# Recognition of an ASCH domain by a helical minibinder

A protein surface that mixes carboxylates with exposed hydrocarbon poses a double problem: a partner must cover the nonpolar groups while compensating any charges that it takes out of water. The site studied here, on an ASCH domain-containing protein from Bacteroidota, was such a surface, with glutamates lying among aliphatic and aromatic side chains.

Target sequence: MKENLESVENLWNNFIETNPNNTNKDIPISFYFCDNKIDADECAELVIKGIKRATATSLWWFKKNNEQLPKIGDQYIITDWSGNAKAVIEATKIELVPYNEITSEFAEIEGEGDKSLEYWKKVHKDYYSREMEPFNEEFDENMIIVCEQFKVVYLK

Starting minibinder, 64 residues: QSSIELLYRQLRALGDSPEVEAFRRRLDEIQRQLNAGATEDDLSDVFDEAFERLFELQNRFRRR

Here is the predicted structure of the unmutated complex.
């Protein structure tokens, strides 16, 4: 919707005005989390509240979409499911980690649910399985996860 | 700020792909109609479709 795209540009322009030393002046990619409205809106709120400070997208997804991996210093605009801009985030740490080697520390930094590793593994396995199923590919406990930690550099 | 300018700016963030290029050509056609005297109100349904298409293209960038 046009209003949602305007919110993304307004947020970015306001960020640039208040951070004139920012090296990138071009609007970055915006995205929502997950694959459904409830989870996307909840994840956006967790970022706004300072609880969610990481994301864990499969390497498979980046390769499937021919997308470059994030690098430290890359900036993104997070939105809710409907595309309403919520924050500018900046990547601070990128690690490629097998799913079965994800730590309880990382689960707590990602900040979802009760922040336990047990909760993390369940919801992420379910998520990766859903994203791979249309391509007749199956979840593998050794699959590589792109573990990206980030900080919020601007809030709406 | 015009709807066509907003669509072009947002599309630039999505990189290059056949789908992005096809959509850019659609925006170029819309721009030609605007240059020929059509207004955004004249083309409101066309712009609604264009915004929906842009959201479809952006969906590829979701994160877990």
């Amino acid at each position: 919707m046009k209003e949602n795209l305007e919110s993304v540009e307004n947020l970015w322009n306001n960020f640039i005005e208040t951070n004139p030393n920012n090296t990138n002046k071009d609007i970055p990619i915006s995205f929502y989390f997950c694959d459904n409205k409830i989870d996307a809106d909840e994840c956006a709120e967790l970022v706004i509240k300072g609880i969610k400070r990481a994301t864990a997208t499969s390497l498979w997804w980046f390769k499937k979409n021919n997308e470059q991996l994030p690098k430290i210093g890359d900036q993104y605009i997070i939105t809710d499911w409907s595309g309403n801009a919520k924050a500018v985030i900046e990547a601070t740490k990128i690690e490629l980690v097998p799913y079965n080697e994800i730590t309880s520390e990382f689960a707590e930094i990602e900040g979802e649910g009760d922040k336990s590793l047990e909760y993390w593994k369940k919801v992420h396995k379910d998520y990766y399985s859903r994203e791979m199923e249309p391509f007749n590919e199956e979840f593998d406990e050794n699959m590589i996860i792109v573990c990206e930690q980030f900080k919020v550099v601007y809030l709406k | 700020q015009s709807s066509i300018e907003l669509l072009y700016r947002q599309l630039r963030a999505l990189g290059d792909s056949p789908e992005v290029e096809a959509f850019r050509r659609r925006l170029d056609e819309i721009q030609r109609q605007l240059n020929a005297g059509a207004t955004e109100d004249d083309l409101s349904d066309v712009f609604d479709e264009a915004f929906e298409r842009l959201f479809e293209l952006q969906n590829r960038f979701r994160r877990r």

All structures and outcomes below were computed, and none was tested by experiment. Each mutant was made from the best design so far, initially the starting sequence.

1. The binder with Q10->S, F51->L and F55->L was predicted to bind less avidly than the starting design. Q10 in its first helix and both phenylalanines in its third had gathered around target L5, with F51 also reaching target K2 and F55 target M1. The mutant could not be placed reliably. Smaller side chains may have covered this patch poorly, but no single replacement could be blamed.

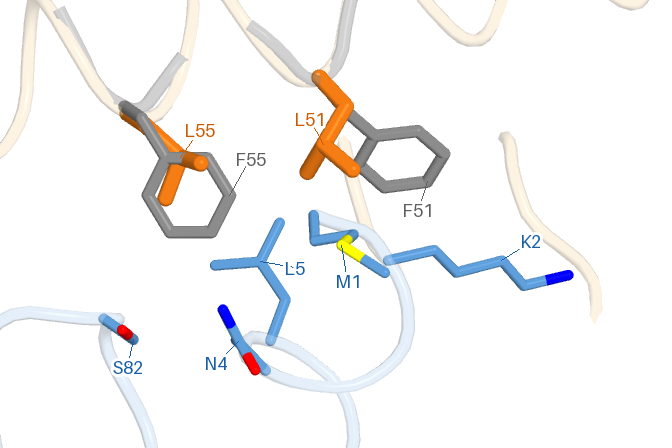
F55->L and F51->L laid onto the earlier design's pose, with old side chains in gray, new ones in orange, and target M1, K2, N4, L5 and S82 in blue. Dashes in these pictures mark polar contacts in a single prediction; the description keeps to bonds found in a majority of the models.

2. For F55->M, the prediction was essentially no change in binding. Methionine kept the contact with target M1 and gave up that with target L5, suggesting that a flexible nonpolar chain could stand in for the ring. The replacement was not retained.

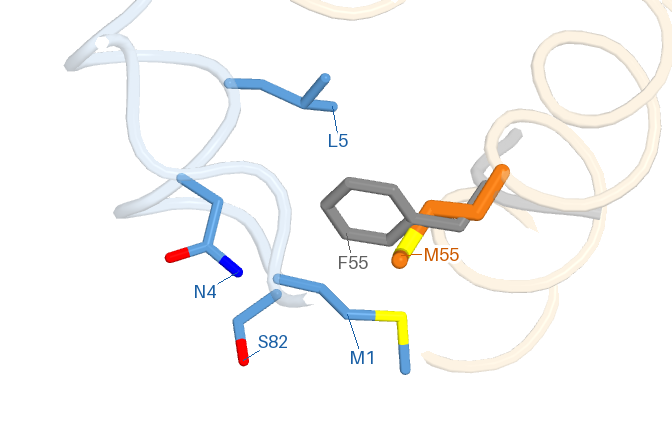
F55->M beside target M1, N4, L5 and S82.

3. In mutant A13->G, predicted binding was diminished. The alanine, in the binder's first helix, had rested against target P28, and no dependable binding mode emerged without it. Glycine removes the methyl group and tends to loosen helices, and either effect could have contributed.

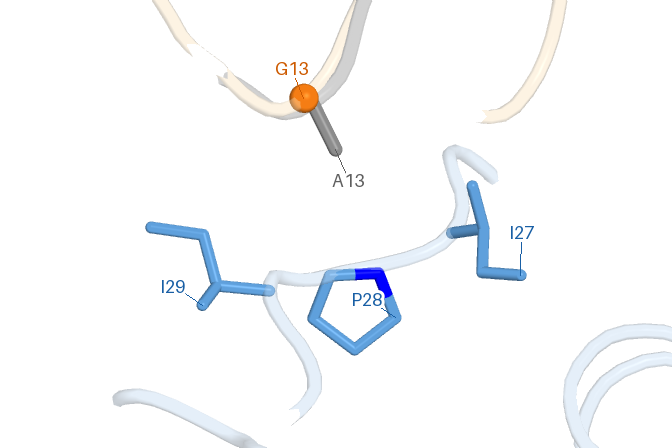
A13->G on the earlier pose, with target I27, P28 and I29.

4. The binder with F51->N was expected to bind less avidly than the best design so far. The ring had lain against target K2 and L5, whereas the mutant's placement was uncertain. A short polar amide was probably a poor partner for leucine and the hydrocarbon stem of lysine.

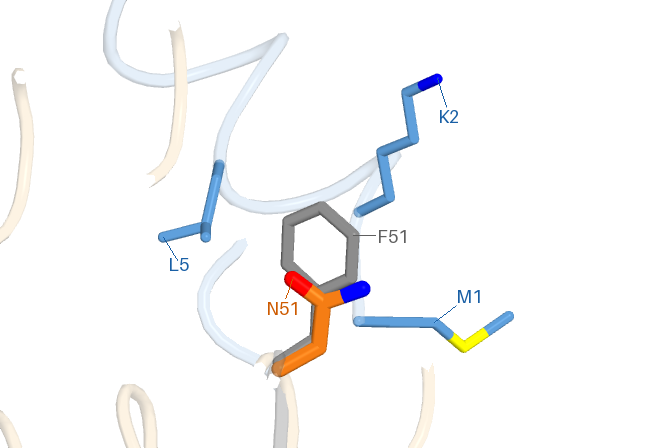
F51->N overlaid on the earlier pose, near target M1, K2 and L5.

5. For R9->Q, the calculation indicated reduced binding. This first-helix arginine had lain along target E9 and formed a salt bridge with it. Glutamine can donate hydrogen bonds but carries no charge, so loss of the ion pair was a plausible cause, although the mutant gave no trustworthy complex to inspect.

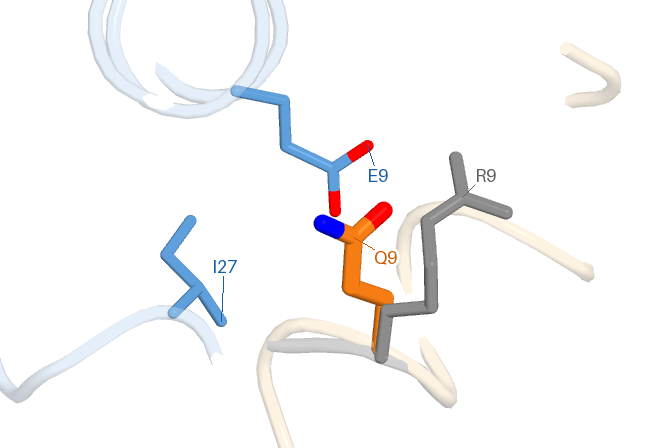
R9->Q on the earlier pose, with target E9 and I27.

6. Mutant A13->Y showed diminished binding in the model. The alanine's contact with target P28 gave way to an ill-defined arrangement. Since both glycine and tyrosine fared worse, the position appeared to suit a small side chain, with perhaps too little room for a ring against the target loop.

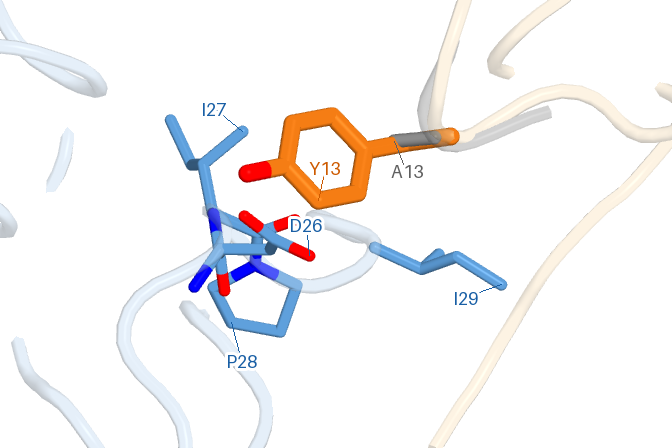
A13->Y superimposed on the earlier pose, beside target D26, I27, P28 and I29.

7. The binder carrying R9->Y, Q58->D and R60->P was predicted to bind less avidly. Previously, R9 had paired with target E9, Q58 had grazed target L5 and S30, and the backbone of R60 had hydrogen-bonded to target W61. No convincing complex formed. The lost salt bridge, the added carboxylate and a proline at the end of the third helix were all possible causes.

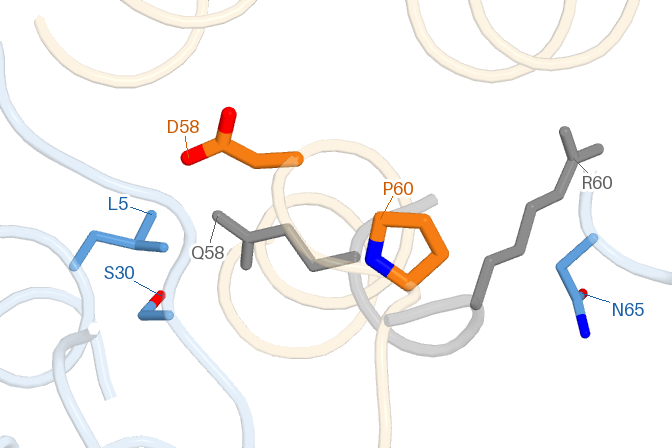
R60->P and Q58->D with target L5, S30 and N65.

8. R60->S was computed to have little effect on binding. Serine preserved the backbone hydrogen bond to target W61 and also touched target N65. Because that bond used the binder's main chain, the arginine side chain seemed dispensable. The starting sequence remained the best design so far.

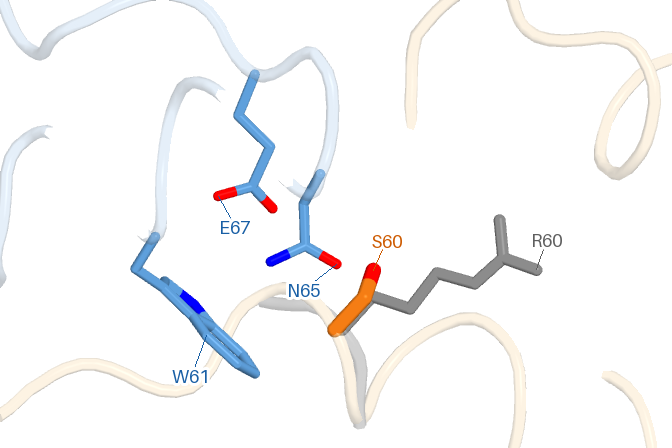
R60->S near target W61, N65 and E67.

9. In mutant F61->Y, modelled binding was diminished. The phenylalanine, which closed the binder's third helix, had sat against target I29 and E67. With one added hydroxyl, the binder lost its well-defined placement. That group may have been crowded or poorly solvated, but the contacts did not settle the matter.

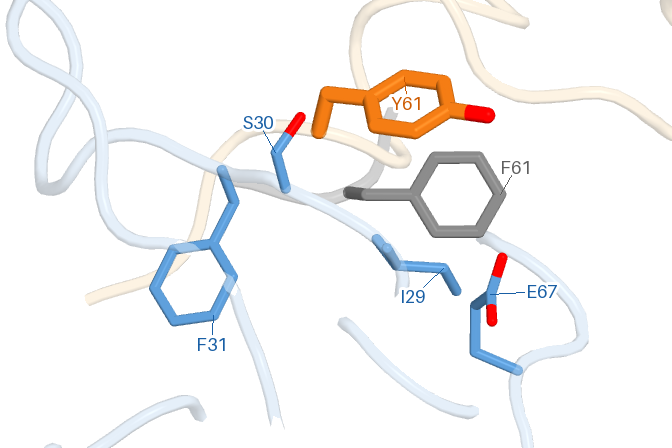
F61->Y with target I29, S30, F31 and E67.

10. The binder with L6->W, F51->Y and R64->N was expected to bind far less avidly. L6, in the first helix, had touched target L5 and E9, and F51 target K2 and L5. The terminal R64 had nestled among target C34, A56, H124 and Y127, with salt bridges to E110 and E112 and hydrogen bonds from its backbone to T55 and T57. The mutant had no reliable orientation. A short, neutral asparagine could not reproduce those ion pairs, although its share of the loss was not isolated.

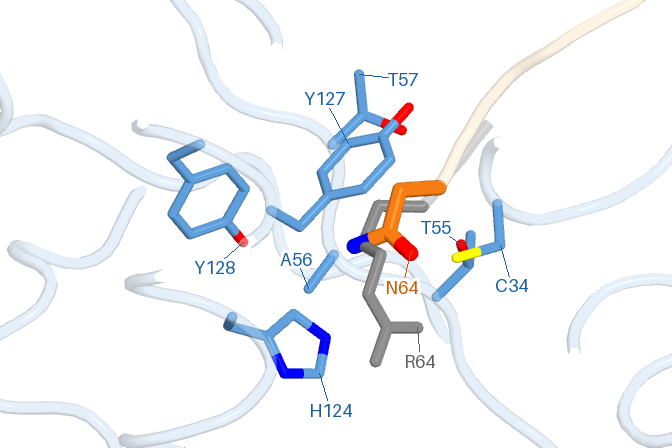
R64->N among target C34, T55, A56, T57, H124, Y127 and Y128.

11. For F51->I, N59->E and R63->W together, the prediction was greatly reduced binding. F51 had covered target K2 and L5, and N59, in the third helix, had hydrogen-bonded to target Y32. R63, in the binder's tail, had contacted target F31, T57 and F62, paired its backbone with those of Y32 and C34, and formed a salt bridge with E67. No credible complex remained. Removing a cation and adding an anion near target carboxylates may have compounded a loss of packing.

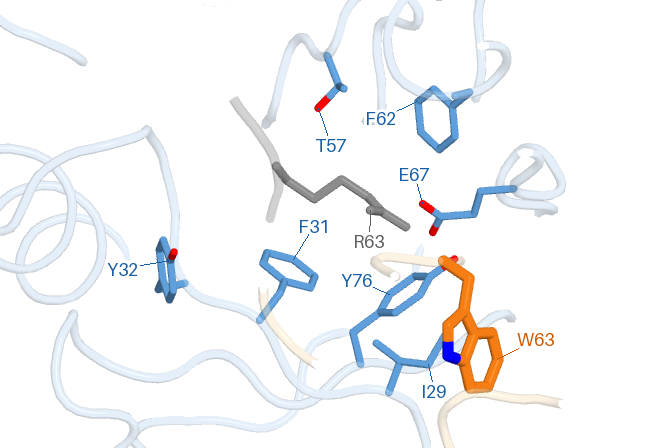
R63->W on the earlier pose, with target residues including F31, Y32, T57, F62 and E67.

12. In mutant F55->L, predicted binding was preserved. Like methionine, leucine kept contact with target M1 but not L5, and it was not carried forward. This tolerance suggested that the loss in mutant 1 arose from Q10->S, F51->L or the replacements acting together.

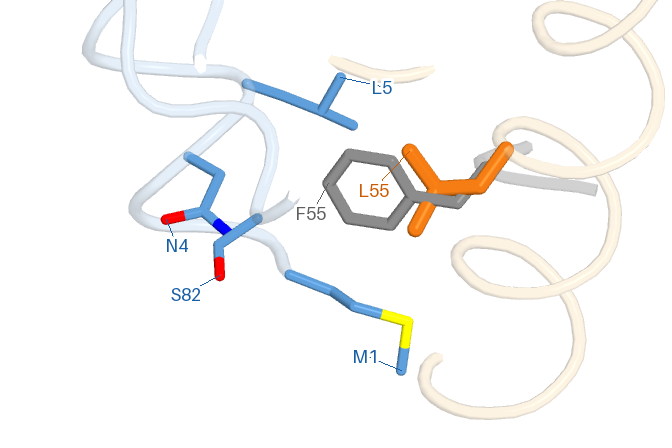
F55->L beside target M1, N4, L5 and S82.

13. The binder with R63->N was predicted to bind less avidly than the best design so far. Its bound geometry was doubtful, but asparagine lacks both the charge that had paired with target E67 and the long chain that had met target F31 and F62. This single replacement implied that the arginine side chain mattered in its own right.

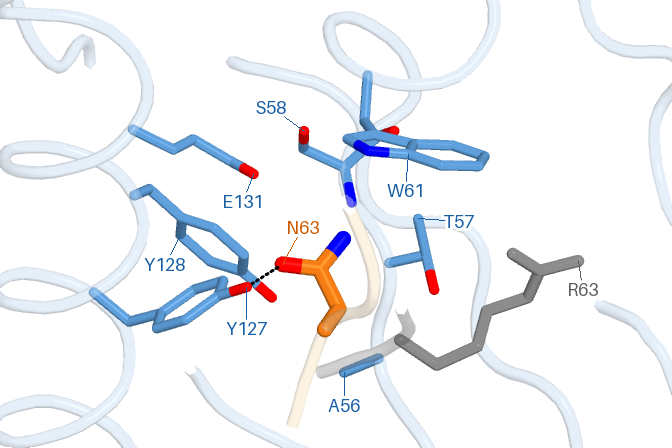
R63->N with target residues including A56, T57, W61, Y127 and Y128.

14. For F51->Y, R60->A and F61->H together, the calculation indicated enhanced binding, and this mutant became the best design so far. Y51 retained target K2 and L5 and added target M1. H61 stayed against target I29 and E67 and gained a hydrogen bond to E67, which phenylalanine's ring cannot make. A60 lost the backbone bond to target W61 and only skimmed the surface. Elsewhere, binder Q10 gained a hydrogen bond to the backbone of target L5 and contact with target I27, while binder F55 met target Y32. Hydrogen bonds from binder N59 and R63 to target Y32, and from binder R62 to target Y127, disappeared. The new contacts apparently outweighed these losses, but the credit belonged to the set.

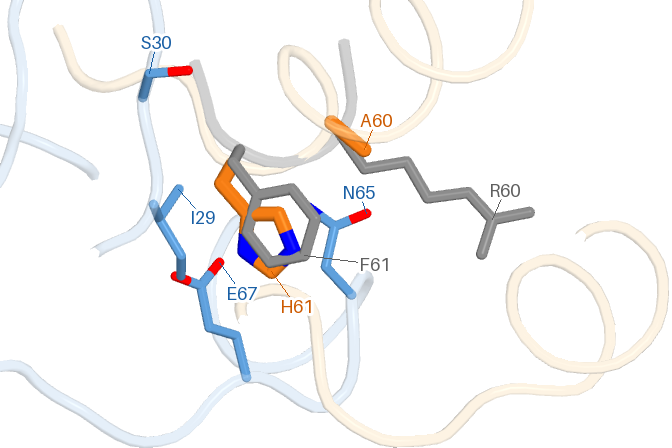
F61->H and R60->A with target I29, S30, N65 and E67.

15. In mutant R63->E, computed binding was sharply diminished, and the replacement was discarded. In mutant 14, the arginine had lain among target F31, F33, T55, T57 and F62, with a backbone bond to C34 and a salt bridge to E67. The glutamate version could not be positioned with confidence. Charge reversal probably turned attraction to target E67 into repulsion.

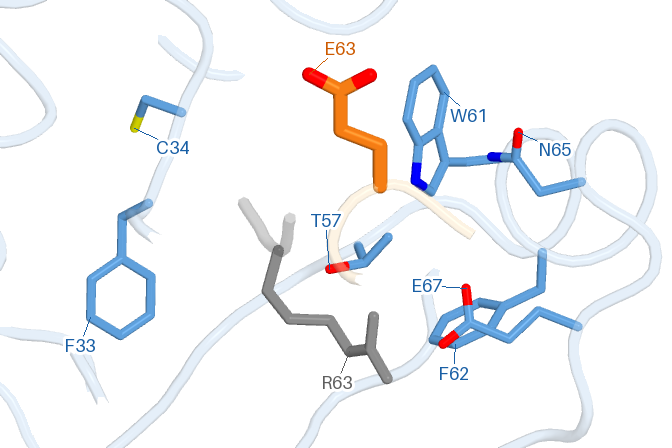
R63->E on the earlier pose, with target residues including F33, C34, T57, F62 and E67.

16. The binder with Q1->M was expected to bind more avidly than the best design so far, and took its place. At the binder's amino terminus, glutamine had scarcely reached target E9. Methionine settled against it, and binder R9 also gained packing there. The nonpolar chain may have covered the glutamate's methylene groups while leaving its carboxylate available for pairing.

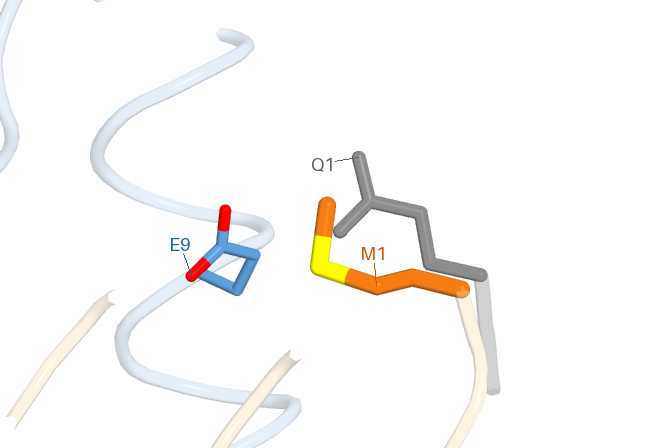
Q1->M beside target E9.

17. For L14->V, the prediction was enhanced binding, and the replacement was kept. Leucine, in the binder's first helix, had leaned on target I29, whereas the shorter valine hardly reached it. The contacts did not explain this gain.

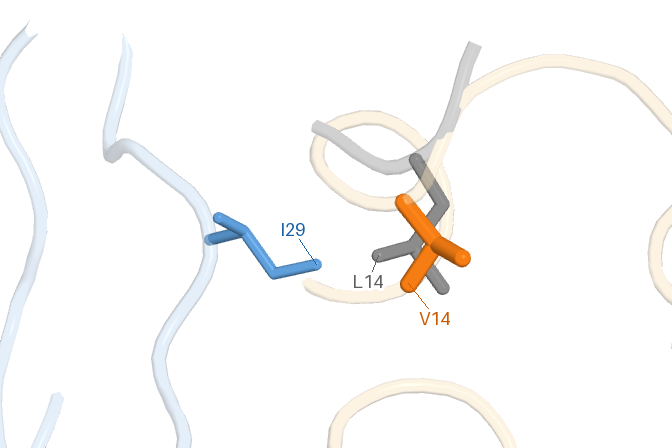
L14->V beside target I29.

Mutant 17 was the best design overall, combining Q1->M, L14->V, F51->Y, R60->A and F61->H. It was predicted to bind far better than the starting design, through a confidently modelled interface.

Final sequence: MSSIELLYRQLRAVGDSPEVEAFRRRLDEIQRQLNAGATEDDLSDVFDEAYERLFELQNAHRRR

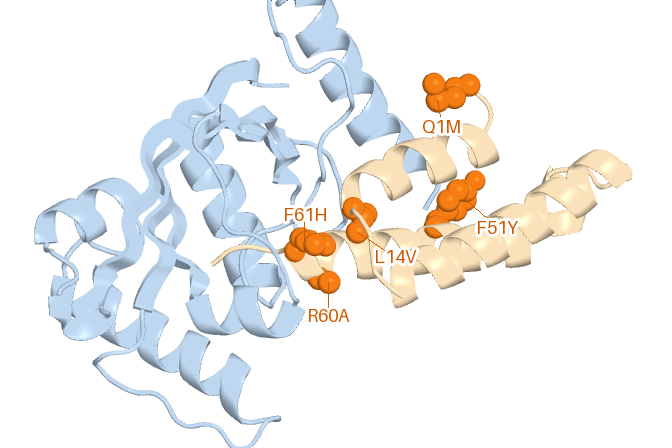
The whole final complex, with the target in pale blue, the binder in pale orange and side chains that differ from the start as orange spheres.

The predictions favored a binder that met the target's carboxylates with long cationic side chains. In the final complex, binder R63 paired with target E67 and E148 amid aromatic rings, binder R64 with target E110 and E112, and binder R9 with target E9. Single replacements supported arginine at positions 9 and 63, while the case for R64 rested on its contacts and one combined mutant.

Around these ion pairs, the predictions favored an aromatic ring at binder position 51 over target K2 and L5, alanine at 13 against target P28, methionine at 1 and valine at 14. Binder Q10 and H61 supplied hydrogen bonds, though neither contribution was isolated. Position 55 tolerated other sizeable nonpolar residues, and position 60 did not need arginine. The changes to avoid were neutralizing R9 or R63, placing glycine or a bulky ring at 13, a small polar residue at 51 or tyrosine at 61, and, most damaging among the single replacements, reversing the charge at 63.